Picture a glutamate on a protein strand, offering a partner both its charged side chain and its backbone. It sits in the middle of our site on an Aspergillaceae protein with an SMP-30/Gluconolactonase/LRE-like domain, and our binder is a nanobody. Plausible as they may look, the structures and binding effects here are all computed, and none is measured.

The target: MRFNDGAVDSRGRLWAGAMNDPKVQSPVDEGVLFRLDPDLKLNRMVEELTIPNGIGWNDTNDTMYLTDSPTGRIFAFDFDESTGGISNRRVHFDIGEPKEPDGFAIDVEGCIWSAVYGGGKVIRISPDGKVIGEILLPTRNITCPAFVGTELFITTAKDDTNDDQFPESISHGGHLYKVDVGVRGQSRYEFRINQ

The starting nanobody: EVQLLESGGGLVQPGGSLRLSCAASGRTSSIKGMGWFRQAPGKGREFVATILFSSDSTYYGDSVKGRFTISRDNSKNTAYLQMNSLRAEDTAVYYCAALEINIVIKGRENIYDYWGQGTQVTVSS

This is the structural model for those sequences.
């Protein structure tokens, strides 16, 4: 079992996606989103994912977002802040092409900034699921944005191929990029352990 | 060091069409995209459209989507705004703007590095 990076909700619960044995070529229905509560109870929250990735909440903490990268989709759930429960799974955004949304960060206007792995970009997605912005990078494998104030830091993975669309992808892959986007990111929460 | 010159404004009847042009001069190799904003009397600037040169991605303001089309010259020094089905509320000064970074955030003017002087469009019977 293998975990992606986690996210912490408003009540200090740690959420992390996991996949089973990486030797399985068709891991359909094997990905799971876990929640670790402050009492160290581990809960299985979403099952039958492929590769769970970006996760976050809106400012009012009544909606949770989750990327399942191979599906090309970011899902939304109703979120109960007091219990950490989720319900009403729905498609928030579908990229509609053979590119994968990856990690994301959320700004104070409720917009998702999602990496597009293989697409050479970060896209800004409104609360009603529409693309309202993008940042284009010279390398194709964009993995995760993160805010520091109004600056968006963007990680990339190495690439082994240049092509007409990305003629310099190899030389620019693996770099960390920074862009001032003029809107602040959400405040972040720390995982809490009850002692 | 980039200058933008708008042209093609004027008086047109409701339902008519106009095509605006924005020619860039100076250090044009640094430009990664171009767009249009407009300002009606007594109102703030409103986002109209942007095109990014590397991807040909286009973005439109909600009030003009489906009626206006942004395009560019293959040389990447000139942007065009085709305005169809014009209405009285389209009356405004139209400003060309240019980007040095491959970024667009719909509705945000502070990401644009260069601005033209504006051209008047008046839609009146």
């Amino acid at each position: 079992m293998r975990f992606n990076d986690g996210a912490v909700d408003s009540r200090g619960r740690l959420w992390a996606g996991a996949m089973n044995d990486p030797k399985v070529q068709s891991p359909v229905d094997e990905g799971v989103l876990f929640r670790l509560d402050p009492d160290l109870k581990l809960n299985r929250m979403v099952e039958e994912l492929t590769i769970p990735n970006g996760i976050g909440w809106n400012d009012t903490n009544d909606t949770m977002y989750l990327t399942d990268s191979p599906t090309g989709r970011i899902f939304a759930f109703d979120f109960d802040e007091s219990t950490g429960g989720i319900s009403n799974r729905r498609v928030h955004f579908d990229i509609g092409e053979p590119k994968e949304p990856d990690g994301f960060a959320i700004d104070v206007e409720g917009c998702i900034w999602s990496a597009v792995y293989g697409g050479g970009k970060v896209i800004r997605i409104s609360p009603d699921g529409k693309v309202i912005g993008e940042i284009l990078l010279p390398t194709r494998n964009i993995t995760c944005p993160a805010f520091v104030g109004t600056e968006l830091f963007i990680t990339t993975a190495k690439d082994d191929t240049n092509d007409d669309q990305f003629p310099e992808s190899i030389s620019h892959g693996g770099h960390l990029y920074k862009v001032d986007v003029g809107v602040r990111g959400q405040s972040r929460y720390e995982f809490r352990i009850n002692q | 060091e980039v200058q933008l010159l708008e042209s093609g404004g004027g008086l047109v009847q409701p339902g008519g069409s106009l095509r605006l042009s924005c020619a860039a001069s100076g250090r044009t190799s640094s430009i990664k995209g171009m767009g249009w904003f407009r300002q009606a009397p007594g109102k703030g600037r409103e986002f109209v459209a942007t095109i990014l040169f590397s991807s040909d991605s286009t973005y439109y303001g909600d009030s003009v989507k489906g009626r206006f089309t942004i395009s560019r010259d293959n040389s990447k020094n000139t942007a065009y705004l085709q305005m169809n089905s014009l209405r009285a509320e389209d009356t405004a000064v139209y400003y060309c703007a240019a980007l040095e970074i491959n970024i667009v955030i719909k509705g945000r003017e502070n990401i644009y590095d260069y601005w033209g002087q504006g051209t008047q469009v008046t839609v009146s019977s």

We number straight along each chain, without an antibody scheme. Our glutamate is the target's Glu134, and the binder's Ser57 and Tyr59, in CDR2, hydrogen-bond to it. CDR3 runs alongside the same strand, with binder residues 102, 104 and 106 pairing backbone to backbone with target Leu136, Glu134 and Ile132. We compare each variant with the best design so far, which we call the reference.

## Variant 1: I101R

The I101R variant is predicted to bind more tightly than the reference. In CDR3, Ile101 has no lasting contact with the target, whereas arginine just reaches target Val179 and Asp180. A long, positive side chain near an aspartate plausibly helps, although the contact is faint. We carry Arg101 forward.

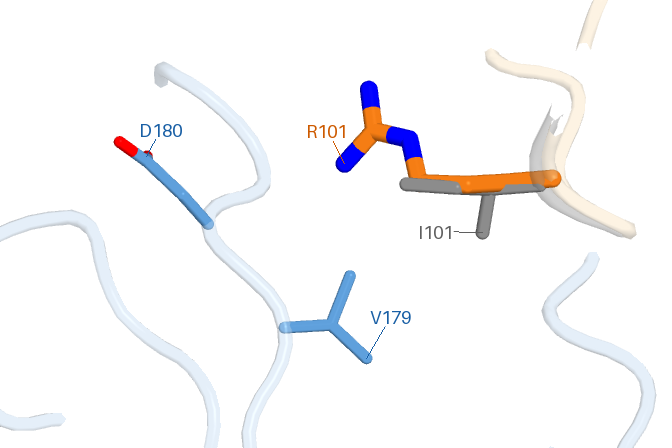
I101R near target Val179 and Asp180, with the old side chain gray, the new one orange and target residues blue. These views use one predicted model apiece and draw its polar contacts as dashes; the description keeps to bonds found in a majority of the models.

## Variant 2: S57T

With S57T, the binder falls far below the reference in predicted binding. Ser57 hydrogen-bonds to target Glu134, but with threonine there is no reliable model of the complex. The hydroxyl is still available, so perhaps the added methyl crowds it or turns it away. Serine stays.

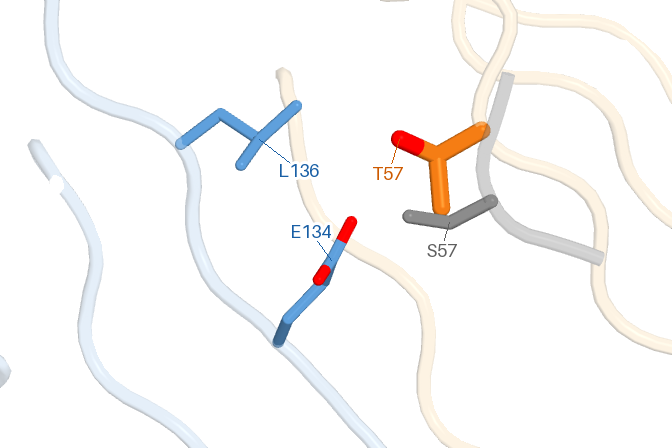
S57T with target Glu134 and Leu136.

## Variant 3: S55P

As for binding, S55P is modelled as impaired. Ser55 in CDR2 grazes target Glu134 and Leu136, while proline makes no persistent contact. The binder's Leu52 also leaves Glu134, and new CDR3 contacts with target Val181 and Gly182 do not compensate. Proline's rigid ring may reshape CDR2, and we keep serine.

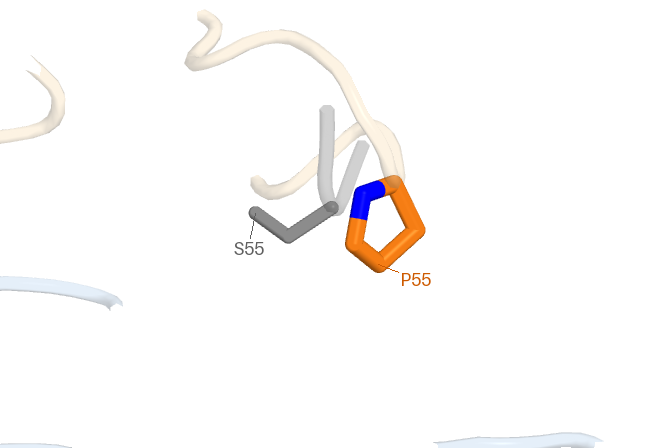
S55P, with the old binder laid onto the new pose and no target residue near enough to draw.

## Variant 4: K106E

Introduce K106E and the predicted binding improves. Lysine and glutamate at this CDR3 position both pair with the backbone of target Ile132 and rest against that residue, so the contacts do not explain the gain. Reversing the charge might suit the neighbourhood of target Arg124, though we see no salt bridge. Glu106 joins the reference.

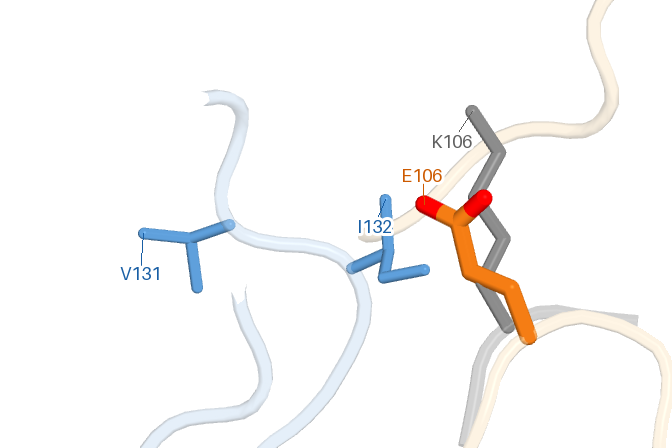
K106E beside target Val131 and Ile132.

## Variant 5: L52G, F53W, R108K

For L52G, F53W and R108K together, the prediction is a gain. In CDR2, glycine gives up Leu52's contacts with target Glu134 and Leu136, and neither aromatic residue at 53 holds a contact. In CDR3, Lys108 keeps arginine's salt bridge to target Glu109 and remains near the like-charged Arg124.

Elsewhere, the binder's Arg101 gains a salt bridge and a hydrogen bond to the backbone of target Asp180, and Asn102 gains a hydrogen bond to the backbone of Leu136. Binder Tyr59 and Ile105 lose packing against Glu134 and Val181, respectively. We cannot credit any one mutation, and all three go forward.

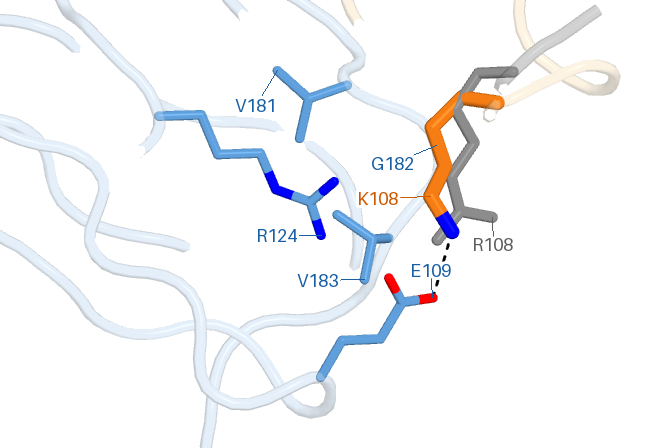
R108K among target Glu109, Arg124 and Val181 to Val183.

## Variant 6: K108F

The K108F variant is expected to bind far less tightly than the reference. Phenylalanine lies against target Glu109, Arg124 and Val183, but cannot replace lysine's salt bridge to Glu109. The Arg101 salt bridge and the Asn102 hydrogen bond also disappear. Pairing with Glu109 seems to matter more than escaping repulsion from Arg124, so Lys108 remains.

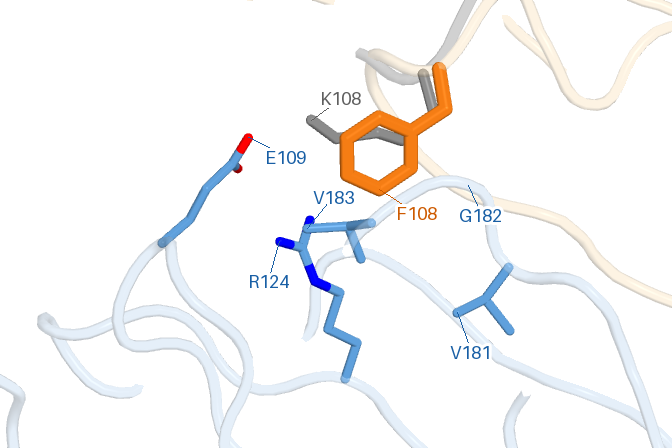
K108F with target Glu109, Arg124 and Val183.

## Variant 7: I105L, E106I, I111L

With I105L, E106I and I111L, all in CDR3, the modelled binder badly underperforms the reference. Ile105 originally nestles against target Trp113 and Gly133. Now Ile106 takes that place, abandoning the pairing with Ile132, while Leu105 pairs with Glu134. This looks like a strand slipping by one residue.

Leu111 touches target Val181 just as isoleucine does. However, binder Ile103 leaves Trp113, and the Arg101 salt bridge and Asn102 hydrogen bond are lost. We cannot apportion the blame, and we keep none of these mutations.

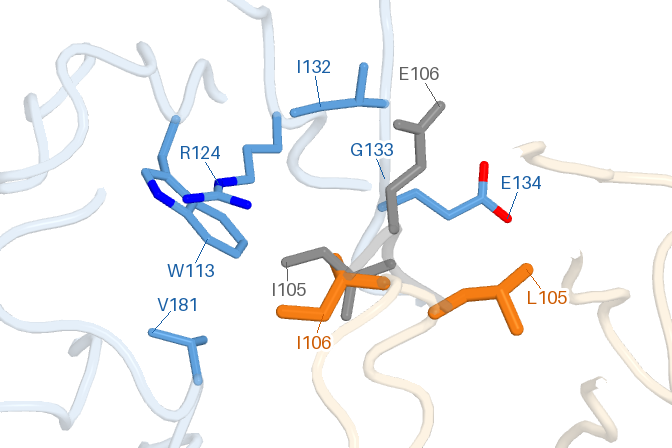
I105L and E106I with target Trp113 and Ile132 to Glu134.

## Variant 8: S55T, Y59S, I105E

Predicted binding is severely impaired when we combine S55T, Y59S and I105E. No trustworthy pose emerges, so we can only consider what is replaced. Ser55 brushes the target, Tyr59 covers target Val131 to Gly133 and bonds to Glu134, and Ile105 meets Trp113 and Gly133. Removing a ring and putting a charge against tryptophan could each be costly. The reference stands.

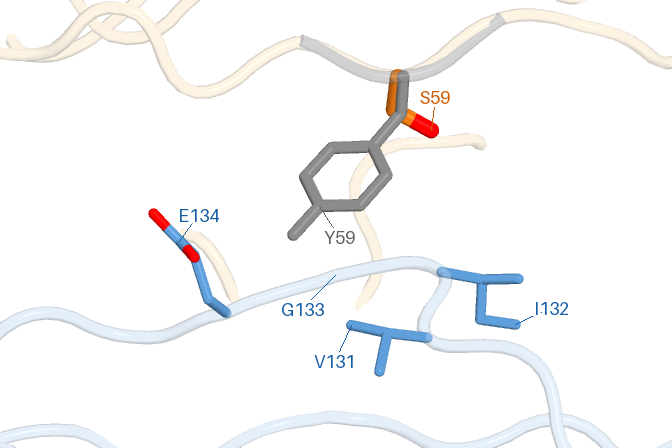
Y59S laid onto the earlier design's pose, with target Val131 to Glu134.

## Variant 9: Y59R

Make Y59R and you get a steep decline in computed binding. Arginine still touches target Val131 and Ile132, and hydrogen-bonds to the Val131 backbone. But tyrosine's contact with Gly133 and its bond to Glu134 are gone. A flat ring tipped with a hydroxyl seems to fit this strand better than a flexible, charged chain, so we retain Tyr59.

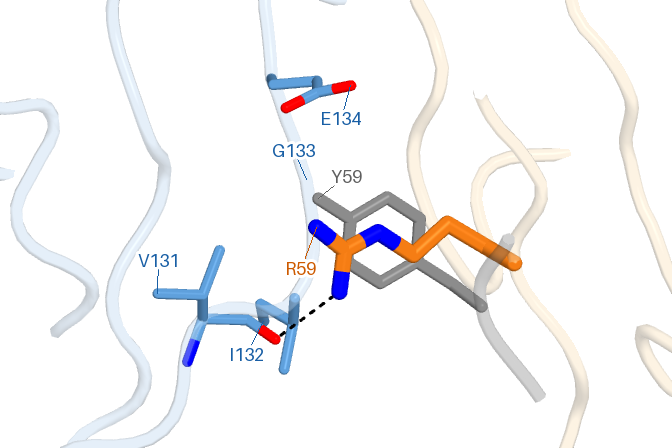
Y59R along target Val131 to Glu134.

## Variant 10: I111F

The prediction for I111F is a large loss. Phenylalanine extends isoleucine's contact with target Val181 to Gly182, and binder Ser55 and Asp62 gain polar links to target Glu134 and Lys130. Meanwhile, binder Asn110 loses its hold on Gly182, and Arg101 loses its salt bridge. The larger ring may push CDR3 away from these partners. Ile111 stays.

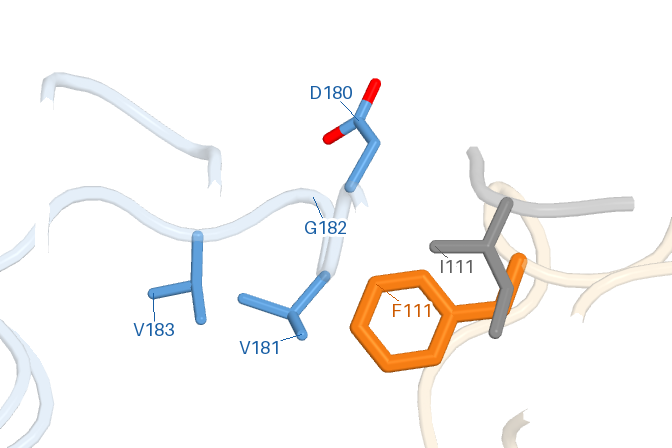
I111F against target Asp180 to Val183.

## Variant 11: R101N

The R101N variant is predicted to bind much more weakly than the reference. Arginine engages target Asp180 through both charge and backbone, while asparagine leaves us without a dependable pose. Short and neutral, it presumably cannot make the same connection. We keep arginine.

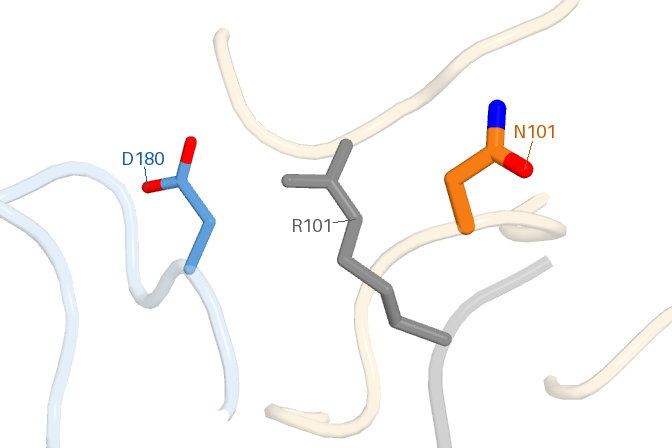
R101N laid onto the earlier design's pose, with target Asp180.

## Variant 12: V104L

With V104L, the binder outperforms the reference in predicted binding. Either residue pairs its backbone with target Glu134. Nearby, binder Tyr59 regains packing against Glu134, while Asn110 loses some contact with Gly182. Leucine may help CDR2 settle, but its own contacts offer no explanation. Leu104 goes forward.

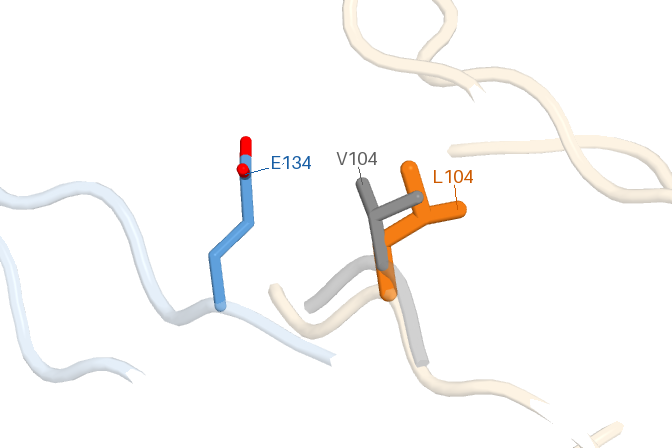
V104L beside target Glu134.

## Variant 13: E106A

Binding is modelled as impaired for E106A. Alanine preserves the backbone pairing and contact with target Ile132. Binder Ile105 shifts from Gly133 toward Arg124, and Ile103 picks up target Val179. The glutamate side chain apparently contributes something beyond the pairing, perhaps charge or support for the loop, and we retain it.

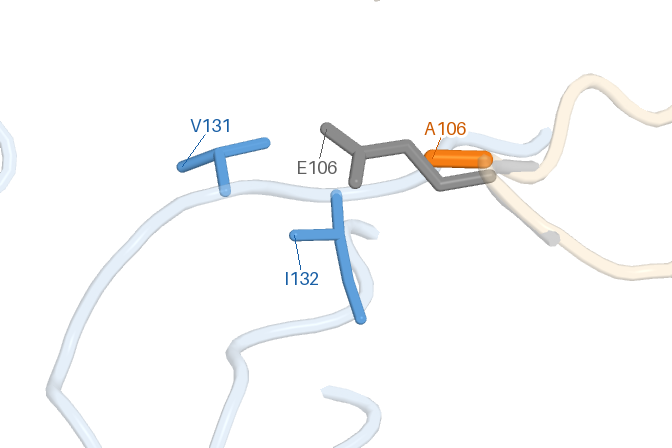
E106A next to target Val131 and Ile132.

## Variant 14: E106D

Introduce E106D and expected binding drops sharply. Aspartate keeps both the charge and the contacts with target Ile132, so neither accounts for the drop. It is shorter than glutamate and generally less comfortable in a strand, which may matter here. Glu106 stays.

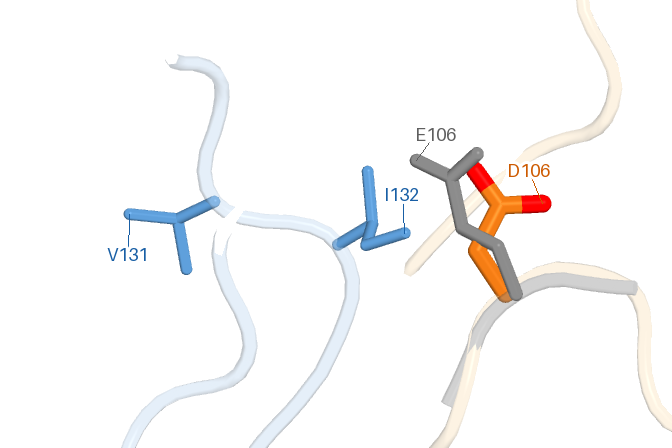
E106D with target Val131 and Ile132.

## Variant 15: N102V

For N102V, the computed result is a heavy loss. Asn102 hydrogen-bonds to the backbone of target Leu136, whereas valine only skims Glu134, Ile135, Leu136 and Val179. Loose contact from a nonpolar side chain seems a poor exchange for that bond, so we keep asparagine.

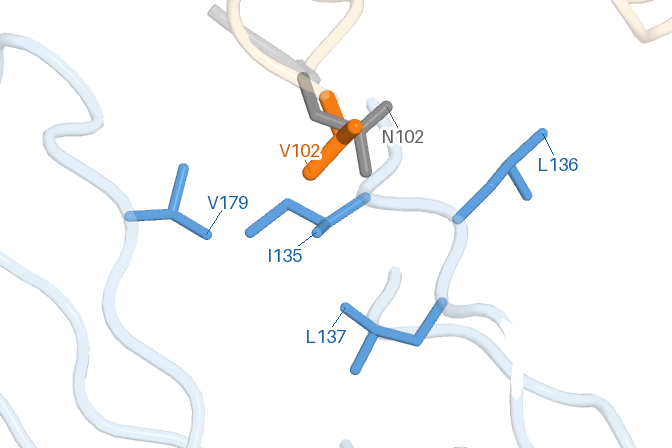
N102V near target Ile135, Leu136 and Val179.

## Variant 16: N102D, L104M, E106D

The variant with N102D, L104M and E106D is predicted to bind far less tightly than the reference. Asp102 bonds to target Leu136 through its own backbone, Met104 keeps the pairing with Glu134, and Asp106 keeps Ile132 while adding a salt bridge to Arg124. Yet the bridge from binder Arg101 to Asp180 is lost. E106D is damaging alone and may suffice to explain this, leaving the other two mutations unresolved. We adopt none.

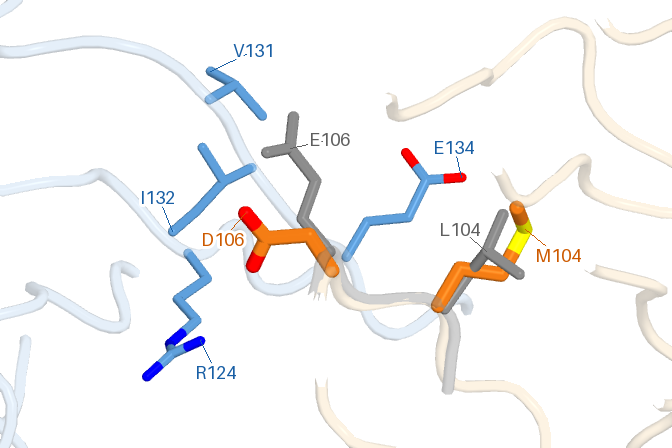
L104M and E106D with target Arg124, Ile132 and Glu134.

## What this target wants

Our best design is variant 12, carrying L52G, F53W, I101R, V104L, K106E and R108K. Its interface is confidently modelled, and its predicted binding is far better than at the start.

The final nanobody: EVQLLESGGGLVQPGGSLRLSCAASGRTSSIKGMGWFRQAPGKGREFVATIGWSSDSTYYGDSVKGRFTISRDNSKNTAYLQMNSLRAEDTAVYYCAALERNILIEGKENIYDYWGQGTQVTVSS

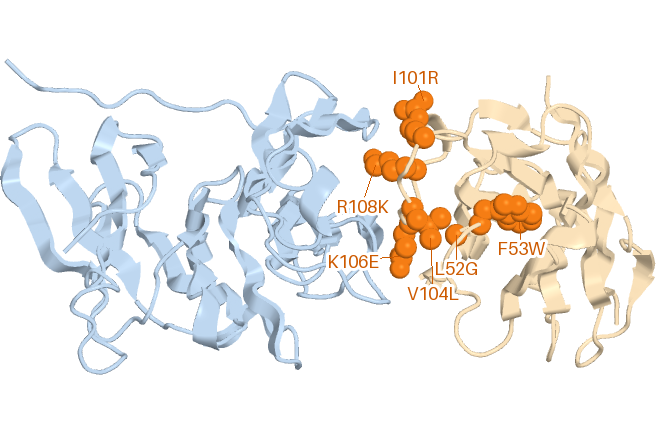
The final complex, with the target pale blue, the binder pale orange and side chains that differ from the start as orange spheres.

The predictions favor a CDR3 that pairs with the target's strand, with leucine at 104 opposite Glu134 and glutamate at 106 opposite Ile132. Between and beside them, the binder's Ile103 and Ile105 supply nonpolar contact with target Trp113. Positive side chains anchor either end, Arg101 to target Asp180 and Lys108 to Glu109, while binder Asn102 and Asn110 bond to the backbones of Leu136 and Gly182. From CDR2, the favored partners for Glu134 are a small serine at 57 and an aromatic tyrosine at 59.

The predictions disfavor proline at binder position 55, threonine at 57, arginine at 59, asparagine at 101, valine at 102, alanine or aspartate at 106, and phenylalanine at 108 or 111. Even conservative swaps deserve caution, and new contacts are a poor bargain in these models when they come with a slipped strand or a broken salt bridge to Asp180.